# Design review of a minibinder against a Pseudomonas DUF2591 protein

The target was a DUF2591 domain-containing protein from the Pseudomonas aeruginosa group, and the binder had 69 residues. All structures and effects described here were computed, not measured.

Target sequence: MALHGSMVEVRASDLEGVALDWAVANAKTGKVLVFPEGEHFPPDGSISLNDDDFTLWLNDGEGDSEWWSPSTLWSQCGPLLDEHILSLRVAVEPKAGWEAVGGVKYSATAKDRDGCEKMAFGDTRMVATCRAVVEAELGALVSVPAELLC

Starting binder: SNGMTKEEQLKELIFLMFLHKFVVRSPKLSENQKKKIRQHIKEIKGYISKLRKGESVDVDFEKYSKAPQ

Computed backbone of the complex, before any changes:
């Protein structure tokens, strides 16, 4: 993947998969590293993109890392929910007819930097949470590497 | 027990407005369904405006909680 020259603007509410996880990482740390061939370990708590396979990794500062996927792992989503989320609810009832639309099972509300509430939707609680966090921290439009949208 | 306070009505209308704004972008909806959703958004915004001015509203929440058609 090219570095900064390949960024695409996407609505936070439309992010999914590794692009959503990348945006959460960016909201959390301010900078997602590219997996370096380096002399030094990435810092503890930093998040790196492996540009061979487009996977994300949370670093421990000791040369080890764990897969970064807050949109699918409660161990990573839970702290985000505790820190950012004002409410998380079932958005639509099963018989209300919204199933054909998709992506609307759950809603999450977070507060942005100005104290305004931001609401996001998703088919899982983790996706709704992650989208709300991204919107609250980065805004409604987010720049993501184009390679993560495939 | 009680009915919905104005604050509770406002909160639910804001939720419904955001739900409609999200779903109206779906490529799975017909143009007629999208037109209906846009009309619902207009009506919901009208109710929100009245509530913010301190006026009372009589909202059929079931109407807005169901998908069009």
């Amino acid at each position: 993947m090219a570095l900064h020259g390949s960024m695409v603007e996407v609505r936070a509410s439309d992010l999914e998969g590794v692009a959503l996880d990348w945006a959460v990482a960016n909201a959390k740390t301010g900078k997602v590293l590219v997996f370096p061939e380096g002399e030094h370990f990435p810092p503890d708590g930093s998040i790196s993109l492996n540009d061979d396979d487009f996977t994300l990794w949370l670093n421990d500062g000791e040369g080890d890392s764990e897969w970064w996927s807050p949109s699918t792992l409660w161990s990573q989503c839970g702290p985000l929910l505790d820190e950012h989320i004002l409410s998380l609810r079932v958005a639509v009832e099963p018989k209300a007819g919204w199933e054909a639309v998709g992506g609307v099972k759950y809603s999450a509300t977070a507060k942005d930097r100005d104290g305004c509430e931001k609401m996001a939707f998703g088919d899982t609680r983790m996706v709704a949470t992650c989208r709300a966090v991204v919107e609250a921290e980065l805004g409604a439009l987010v720049s993501v590497p184009a390679e993560l949208l495939c | 027990s009680n009915g919905m306070t104005k604050e509770e009505q406002l909160k639910e209308l804001i939720f419904l407005m955001f739900l409609h704004k999200f779903v109206v972008r779906s490529p799975k909806l017909s143009e007629n369904q999208k037109k209906k959703i846009r009309q619902h958004i207009k009506e919901i915004k009208g109710y929100i405006s009245k509530l913010r001015k301190g006026e009372s509203v009589d909202v059929d929440f079931e109407k807005y909680s169901k998908a069009p058609q």

The starting design lay with its first helix across the target. Binder residues Phe15, Phe18, Leu19 and Phe22 gathered around the target's Phe121, flanked by salt bridges from binder Glu12 to target Arg89 and binder Arg25 to target Asp14. The binder's Val23, Lys28 and Leu29 met the target's Val101, while its Ser65, Ala67 and Pro68 lay along the target loop from Ala96 to Trp98. Each step mutated the current lead, the best binder so far.

Step 1. A variant with alanine in place of Leu19, lysine in place of Phe22, isoleucine in place of Val23 and glutamine in place of Leu29 was predicted to bind far worse than the start, and was dropped. It could not be placed reliably on the target. The original side chains had covered a nonpolar surface including target Trp98, Val101, Val104 and Phe121. Losing much of that cover was a plausible cause, though no single mutation could be blamed.

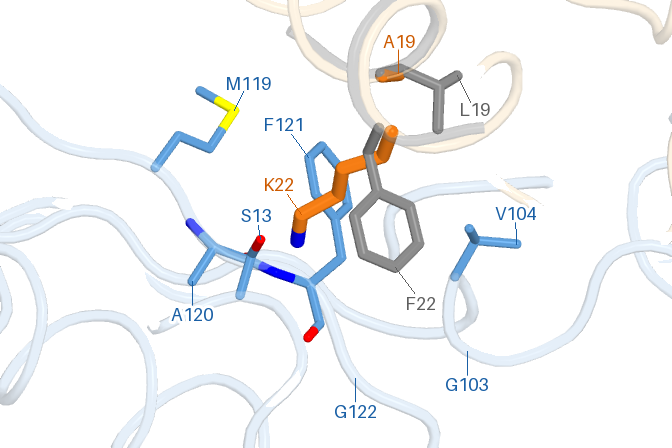
Lysine in place of Phe22 and alanine in place of Leu19 are overlaid on the earlier pose near target Val104 and Phe121, with old side chains gray, new ones orange and target residues blue. Each close-up shows one of several predicted models, with close polar atoms joined by dashes; the description keeps to bonds found in a majority of the models.

Step 2. Carrying lysine in place of Ser65, the binder was predicted to be stronger, and it became the current lead. Both residues made the same backbone hydrogen bond to target Trp98. That tryptophan lost contact with binder Leu19 and gained it with binder Ile37. The benefit may have come from this repacking, since the lysine itself added no contact.

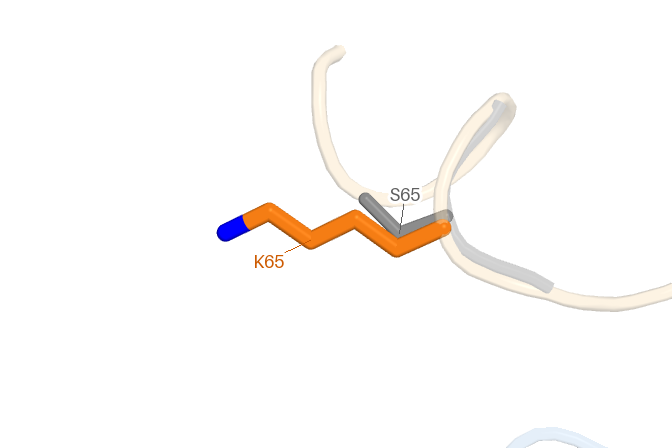
Lysine in place of Ser65 is shown, with no target residue near enough to draw.

Step 3. Aspartate in place of Glu12, glutamine in place of Phe15, valine in place of Leu19 and glutamine in place of Arg25 together gave a looser predicted complex and were discarded. The salt bridges to target Arg89 and Asp14 both disappeared. Gln15 hydrogen-bonded to target Ser107 but kept only Met119 of the ring's packing partners, and Val19 reached only target Phe121. One new hydrogen bond apparently could not offset these combined losses.

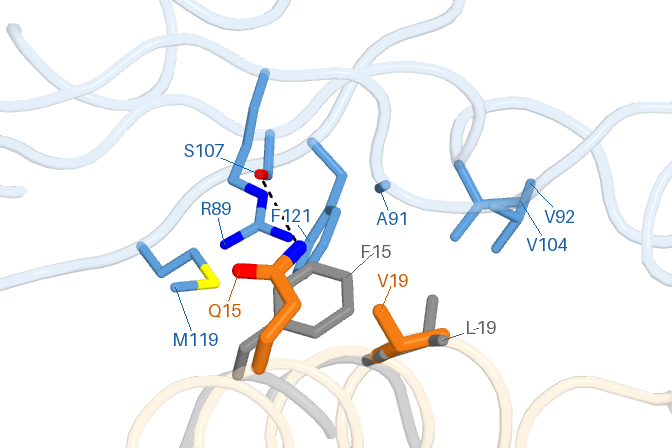
Glutamine in place of Phe15 and valine in place of Leu19 are shown with target Arg89, Val92, Ser107, Met119 and Phe121.

Step 4. With glycine in place of Phe18, tyrosine in place of Phe22, alanine in place of Lys28 and valine in place of Lys42, binding was expected to strengthen, and this variant became the current lead. Tyr22 kept the old ring's packing and added a hydrogen bond to the backbone of target Gly103. Ala28 met target Ala100 instead of Val101, which binder Ser26 now touched. Gly18 only grazed target Met119 and Phe121, and position 42 stayed off the interface. The credit could not be divided among the mutations.

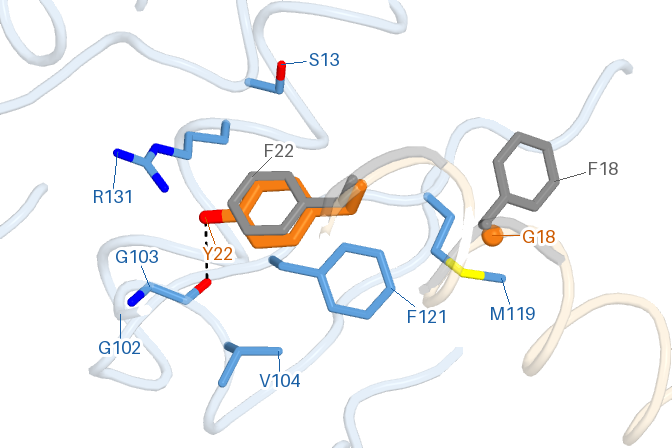
Tyrosine in place of Phe22 and glycine in place of Phe18 are shown with target Gly103, Val104, Met119 and Phe121.

Step 5. The variant with valine in place of Phe15, tryptophan in place of Tyr22, arginine in place of Lys66 and aspartate in place of Ala67 was dropped, its predicted binding much poorer. Val15 no longer reached target Ala91 or Phe121. Trp22 shifted from target Ser13 toward Val101 and lost the hydrogen bond to Gly103. Arg66 remained peripheral, and Asp67 kept alanine's contacts but brought a charge beside target Trp98. Several of these changes could have contributed.

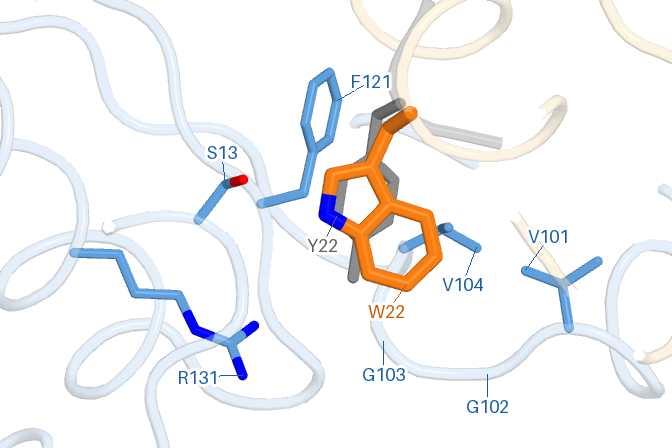
Tryptophan in place of Tyr22 is shown with target Ser13, Val101, Gly103, Val104 and Phe121.

Step 6. Lysine in place of both Met17 and Ala28, with asparagine in place of both His40 and Lys53, left predicted binding essentially where it was, so the current lead stayed. Positions 17, 40 and 53 had no lasting target contact before or after. Lys28 returned to target Val101 as binder Ser26 left it, suggesting that these edge contacts could be traded at little cost.

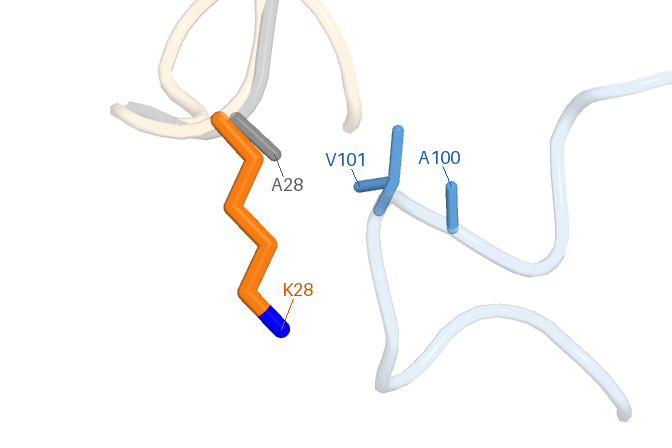
Lysine in place of Ala28 is shown with target Ala100 and Val101.

Step 7. Isoleucine in place of Ala67 was set against the current lead, predicted to bind less well, and rejected. It kept the backbone hydrogen bond to target Ala96 and the packing on Gly97 and Trp98. However, binder Ser26 and Ala28 came away from target Val101 and Ala100. The branched side chain may have been too bulky for the binder's tail to lie as closely against this loop.

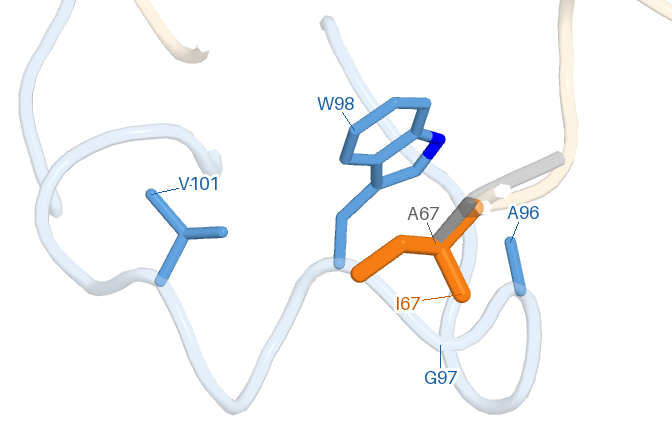
Isoleucine in place of Ala67 is shown with target Ala96, Gly97, Trp98 and Val101.

Step 8. Carrying histidine in place of Tyr22, the binder was predicted to be about as strong as the current lead, which was retained. The smaller ring still packed on target Phe121 but gave up Ser13, Gly103 and Val104, hydrogen bond included. Those extra contacts therefore seemed dispensable, which cautioned against crediting step 4 to the tyrosine hydroxyl.

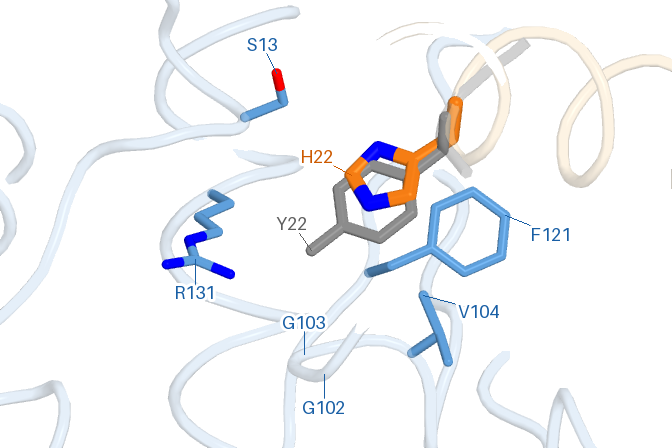
Histidine in place of Tyr22 is shown with target Ser13, Gly103, Val104 and Phe121.

Step 9. Serine in place of Leu29 gave a looser predicted complex and was not kept. Leucine had rested against target Val101, whereas serine hardly reached it, and neighboring binder Ala28 lost target Ala100. A short, polar side chain probably left this nonpolar patch poorly covered.

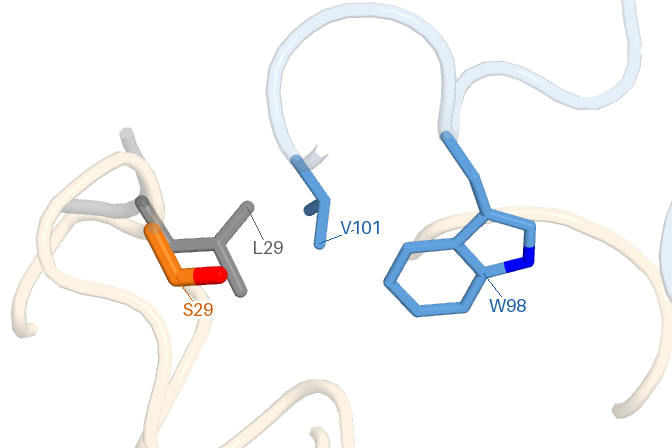
Serine in place of Leu29 is shown with target Trp98 and Val101.

Step 10. With aspartate in place of Arg25, leucine in place of both Lys65 and Lys66, and glycine in place of Ala67, binding was expected to weaken greatly, and the variant was discarded. Arg25 had packed on target Arg11, hydrogen-bonded to Ser13 and paired with Asp14. Aspartate did none of this, and its charge would tend to repel Asp14. Gly67 lost the backbone bond to target Ala96, while the leucines changed little locally. Binder Tyr22 also left target Gly103. Both the helix and the tail seemed to have loosened.

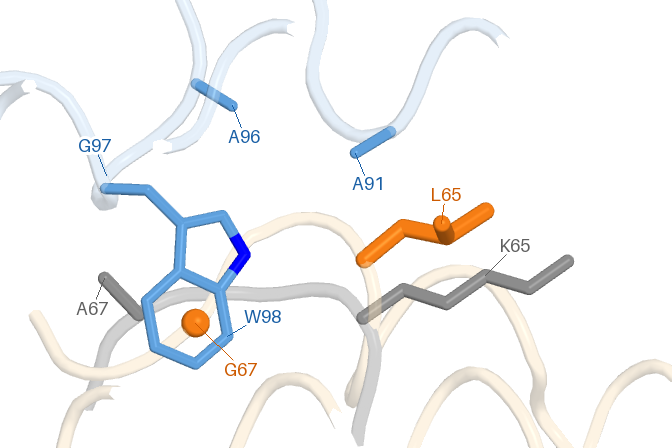
Glycine in place of Ala67 and leucine in place of Lys65 are shown with target Ala96, Gly97 and Trp98.

Step 11. Valine in place of Ala28 brought neither gain nor loss in predicted binding, and the alanine stayed. Valine kept target Ala100 and also reached Val101. Together with step 6, this suggested a tolerant rim position where extra contact was worth little.

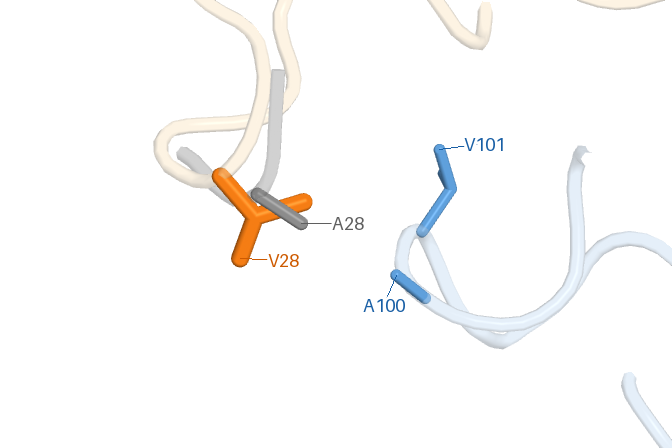
Valine in place of Ala28 is shown with target Ala100 and Val101.

Step 12. Leucine in place of Glu12, threonine in place of Gly18, tryptophan in place of Tyr22 and valine in place of Leu29 pushed predicted binding sharply downward and were dropped. Leu12 forfeited the salt bridge to target Arg89, and Trp22 lost target Gly103. Thr18 packed on target Met119 and Phe121, and Val29 kept target Val101, but binder Ser26, Ala28 and Ile37 lost their contacts. Tryptophan at 22 had now accompanied two large declines, perhaps through crowding, though always alongside other mutations.

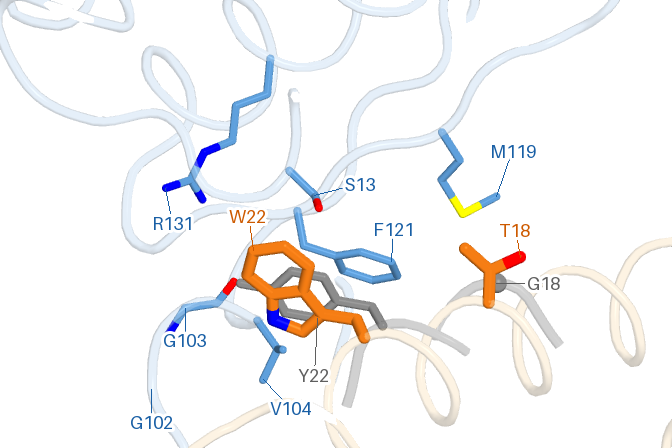
Tryptophan in place of Tyr22 and threonine in place of Gly18 are shown with target Gly103, Val104, Met119 and Phe121.

Step 13. Compared with the current lead, isoleucine in place of Leu19 was predicted to be inferior, so leucine stayed. Isoleucine kept target Val92 and Phe121 and added Ala91, but binder Phe15 lost its hold on Phe121. Since the two side chains are isomers, shape was the likely issue: branching nearer the backbone may have disturbed the neighboring ring.

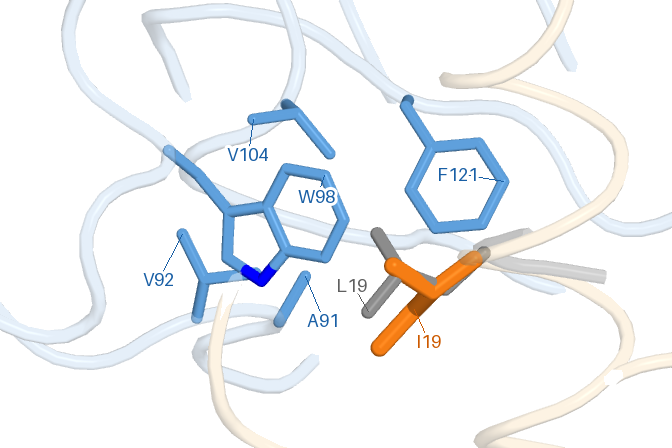
Isoleucine in place of Leu19 is shown with target Ala91, Val92 and Phe121.

Step 14. Carrying glutamate in place of Lys45, the binder was predicted to be stronger and became the current lead. Neither residue at this second-helix position had a steady contact with the target, so contacts did not explain the gain. Reversing a charge on a lysine-rich helix might have steadied the binder's fold, but that was conjecture.

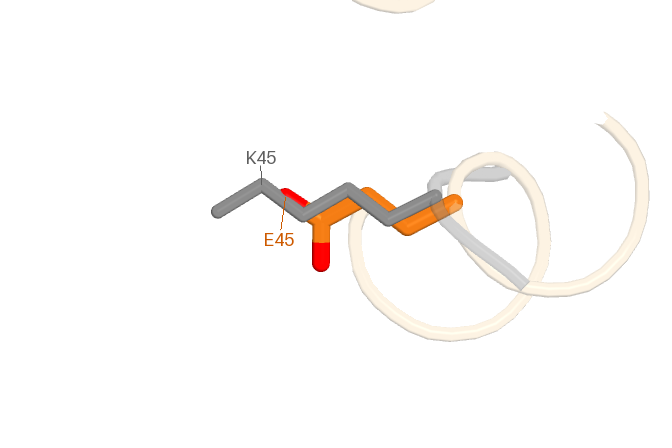
Glutamate in place of Lys45 is shown, with no target residue within drawing range.

Step 15. Isoleucine in place of Phe15 loosened the modelled binding and was rejected. Like valine in step 5, it kept target Arg89 and Met119 but missed Ala91 and Phe121. Binder Tyr22 also lost its packing and hydrogen bond at target Gly103. Nonpolar character alone seemed insufficient here without the ring's reach and flat face.

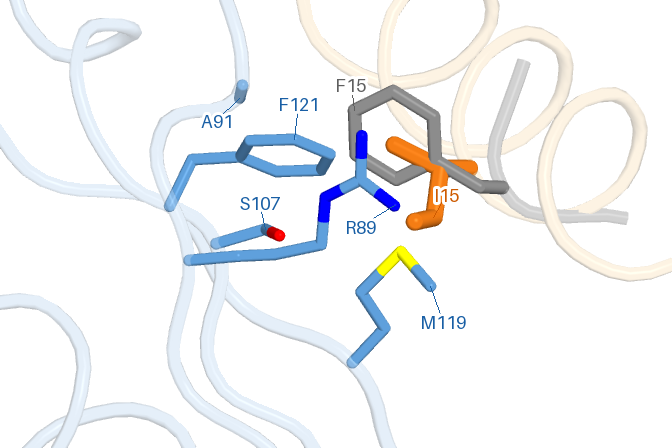
Isoleucine in place of Phe15 is shown with target Arg89, Ala91, Met119 and Phe121.

Step 16. Glutamate in place of Leu29 was expected to make binding much weaker and was discarded. The glutamate lay against target Ala100 instead of Val101, and binder Ser26 left Val101 too. The decline exceeded that with serine, plausibly because a carboxylate is even less suited to nonpolar surroundings.

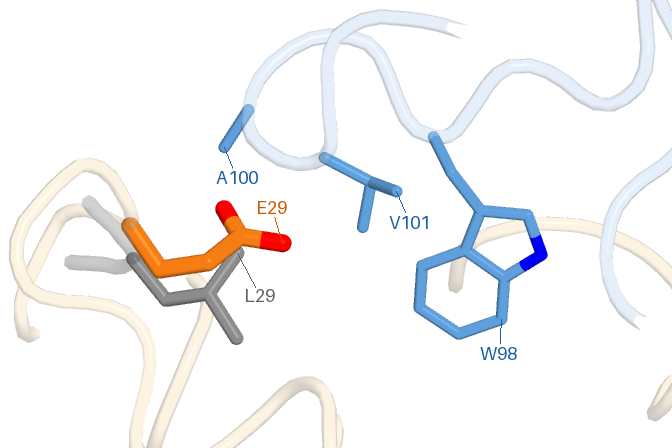
Glutamate in place of Leu29 is shown with target Trp98, Ala100 and Val101.

Step 17. The variant with histidine in place of Gly18 showed no clear gain or loss in predicted binding, so glycine stayed. Histidine restored the packing on target Met119 and Phe121 that the original phenylalanine had made. Filling this space apparently added little.

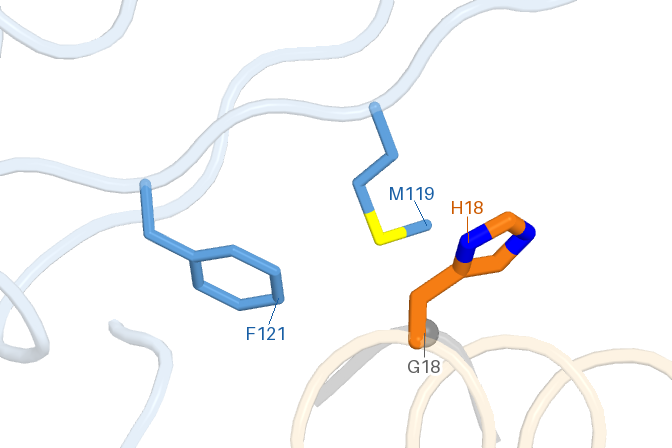
Histidine in place of Gly18 is shown with target Met119 and Phe121.

The best design overall came from step 14. It carried glycine in place of Phe18, tyrosine in place of Phe22, alanine in place of Lys28, valine in place of Lys42, glutamate in place of Lys45 and lysine in place of Ser65. It was predicted to bind far better than the start, with a confidently modelled interface.

Final binder: SNGMTKEEQLKELIFLMGLHKYVVRSPALSENQKKKIRQHIVEIEGYISKLRKGESVDVDFEKYKKAPQ

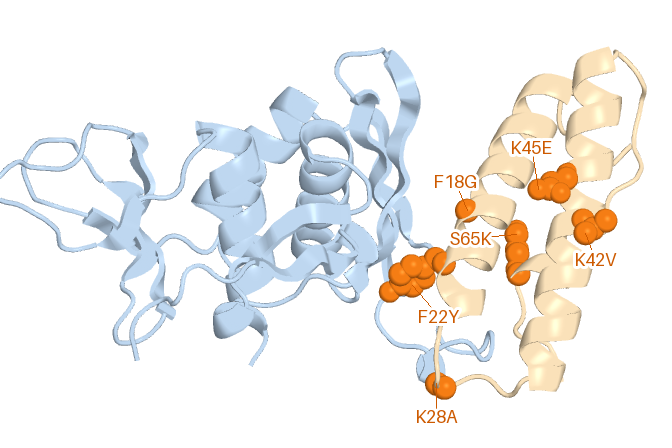
The final complex is shown with the target pale blue, the binder pale orange and the side chains that differ from the start as orange spheres.

The predictions favored well-fitted nonpolar cover in two places on this target. Around target Met119, Phe121 and Val92, they preferred phenylalanine at binder position 15 and leucine at 19, with tyrosine or histidine at 22. At target Val101, they preferred leucine at binder position 29. Along target Ala96 to Trp98, they favored alanine at binder position 67 and lysine over serine at 65, both hydrogen-bonding through the backbone. The salt bridges from binder Glu12 and Arg25 looked worth keeping, as did Val23, Ile37 and Pro68 against target Trp98, though none was tested alone. Binder positions 18 and 28 appeared tolerant, and glutamate at 45 was favored despite lying off the interface.

The predictions argued against isoleucine at binder positions 15, 19 and 67, against polar or acidic residues at 29 and, less certainly, against tryptophan at 22. Keeping the fit of the central side chains appeared to matter more than adding contacts at the rim.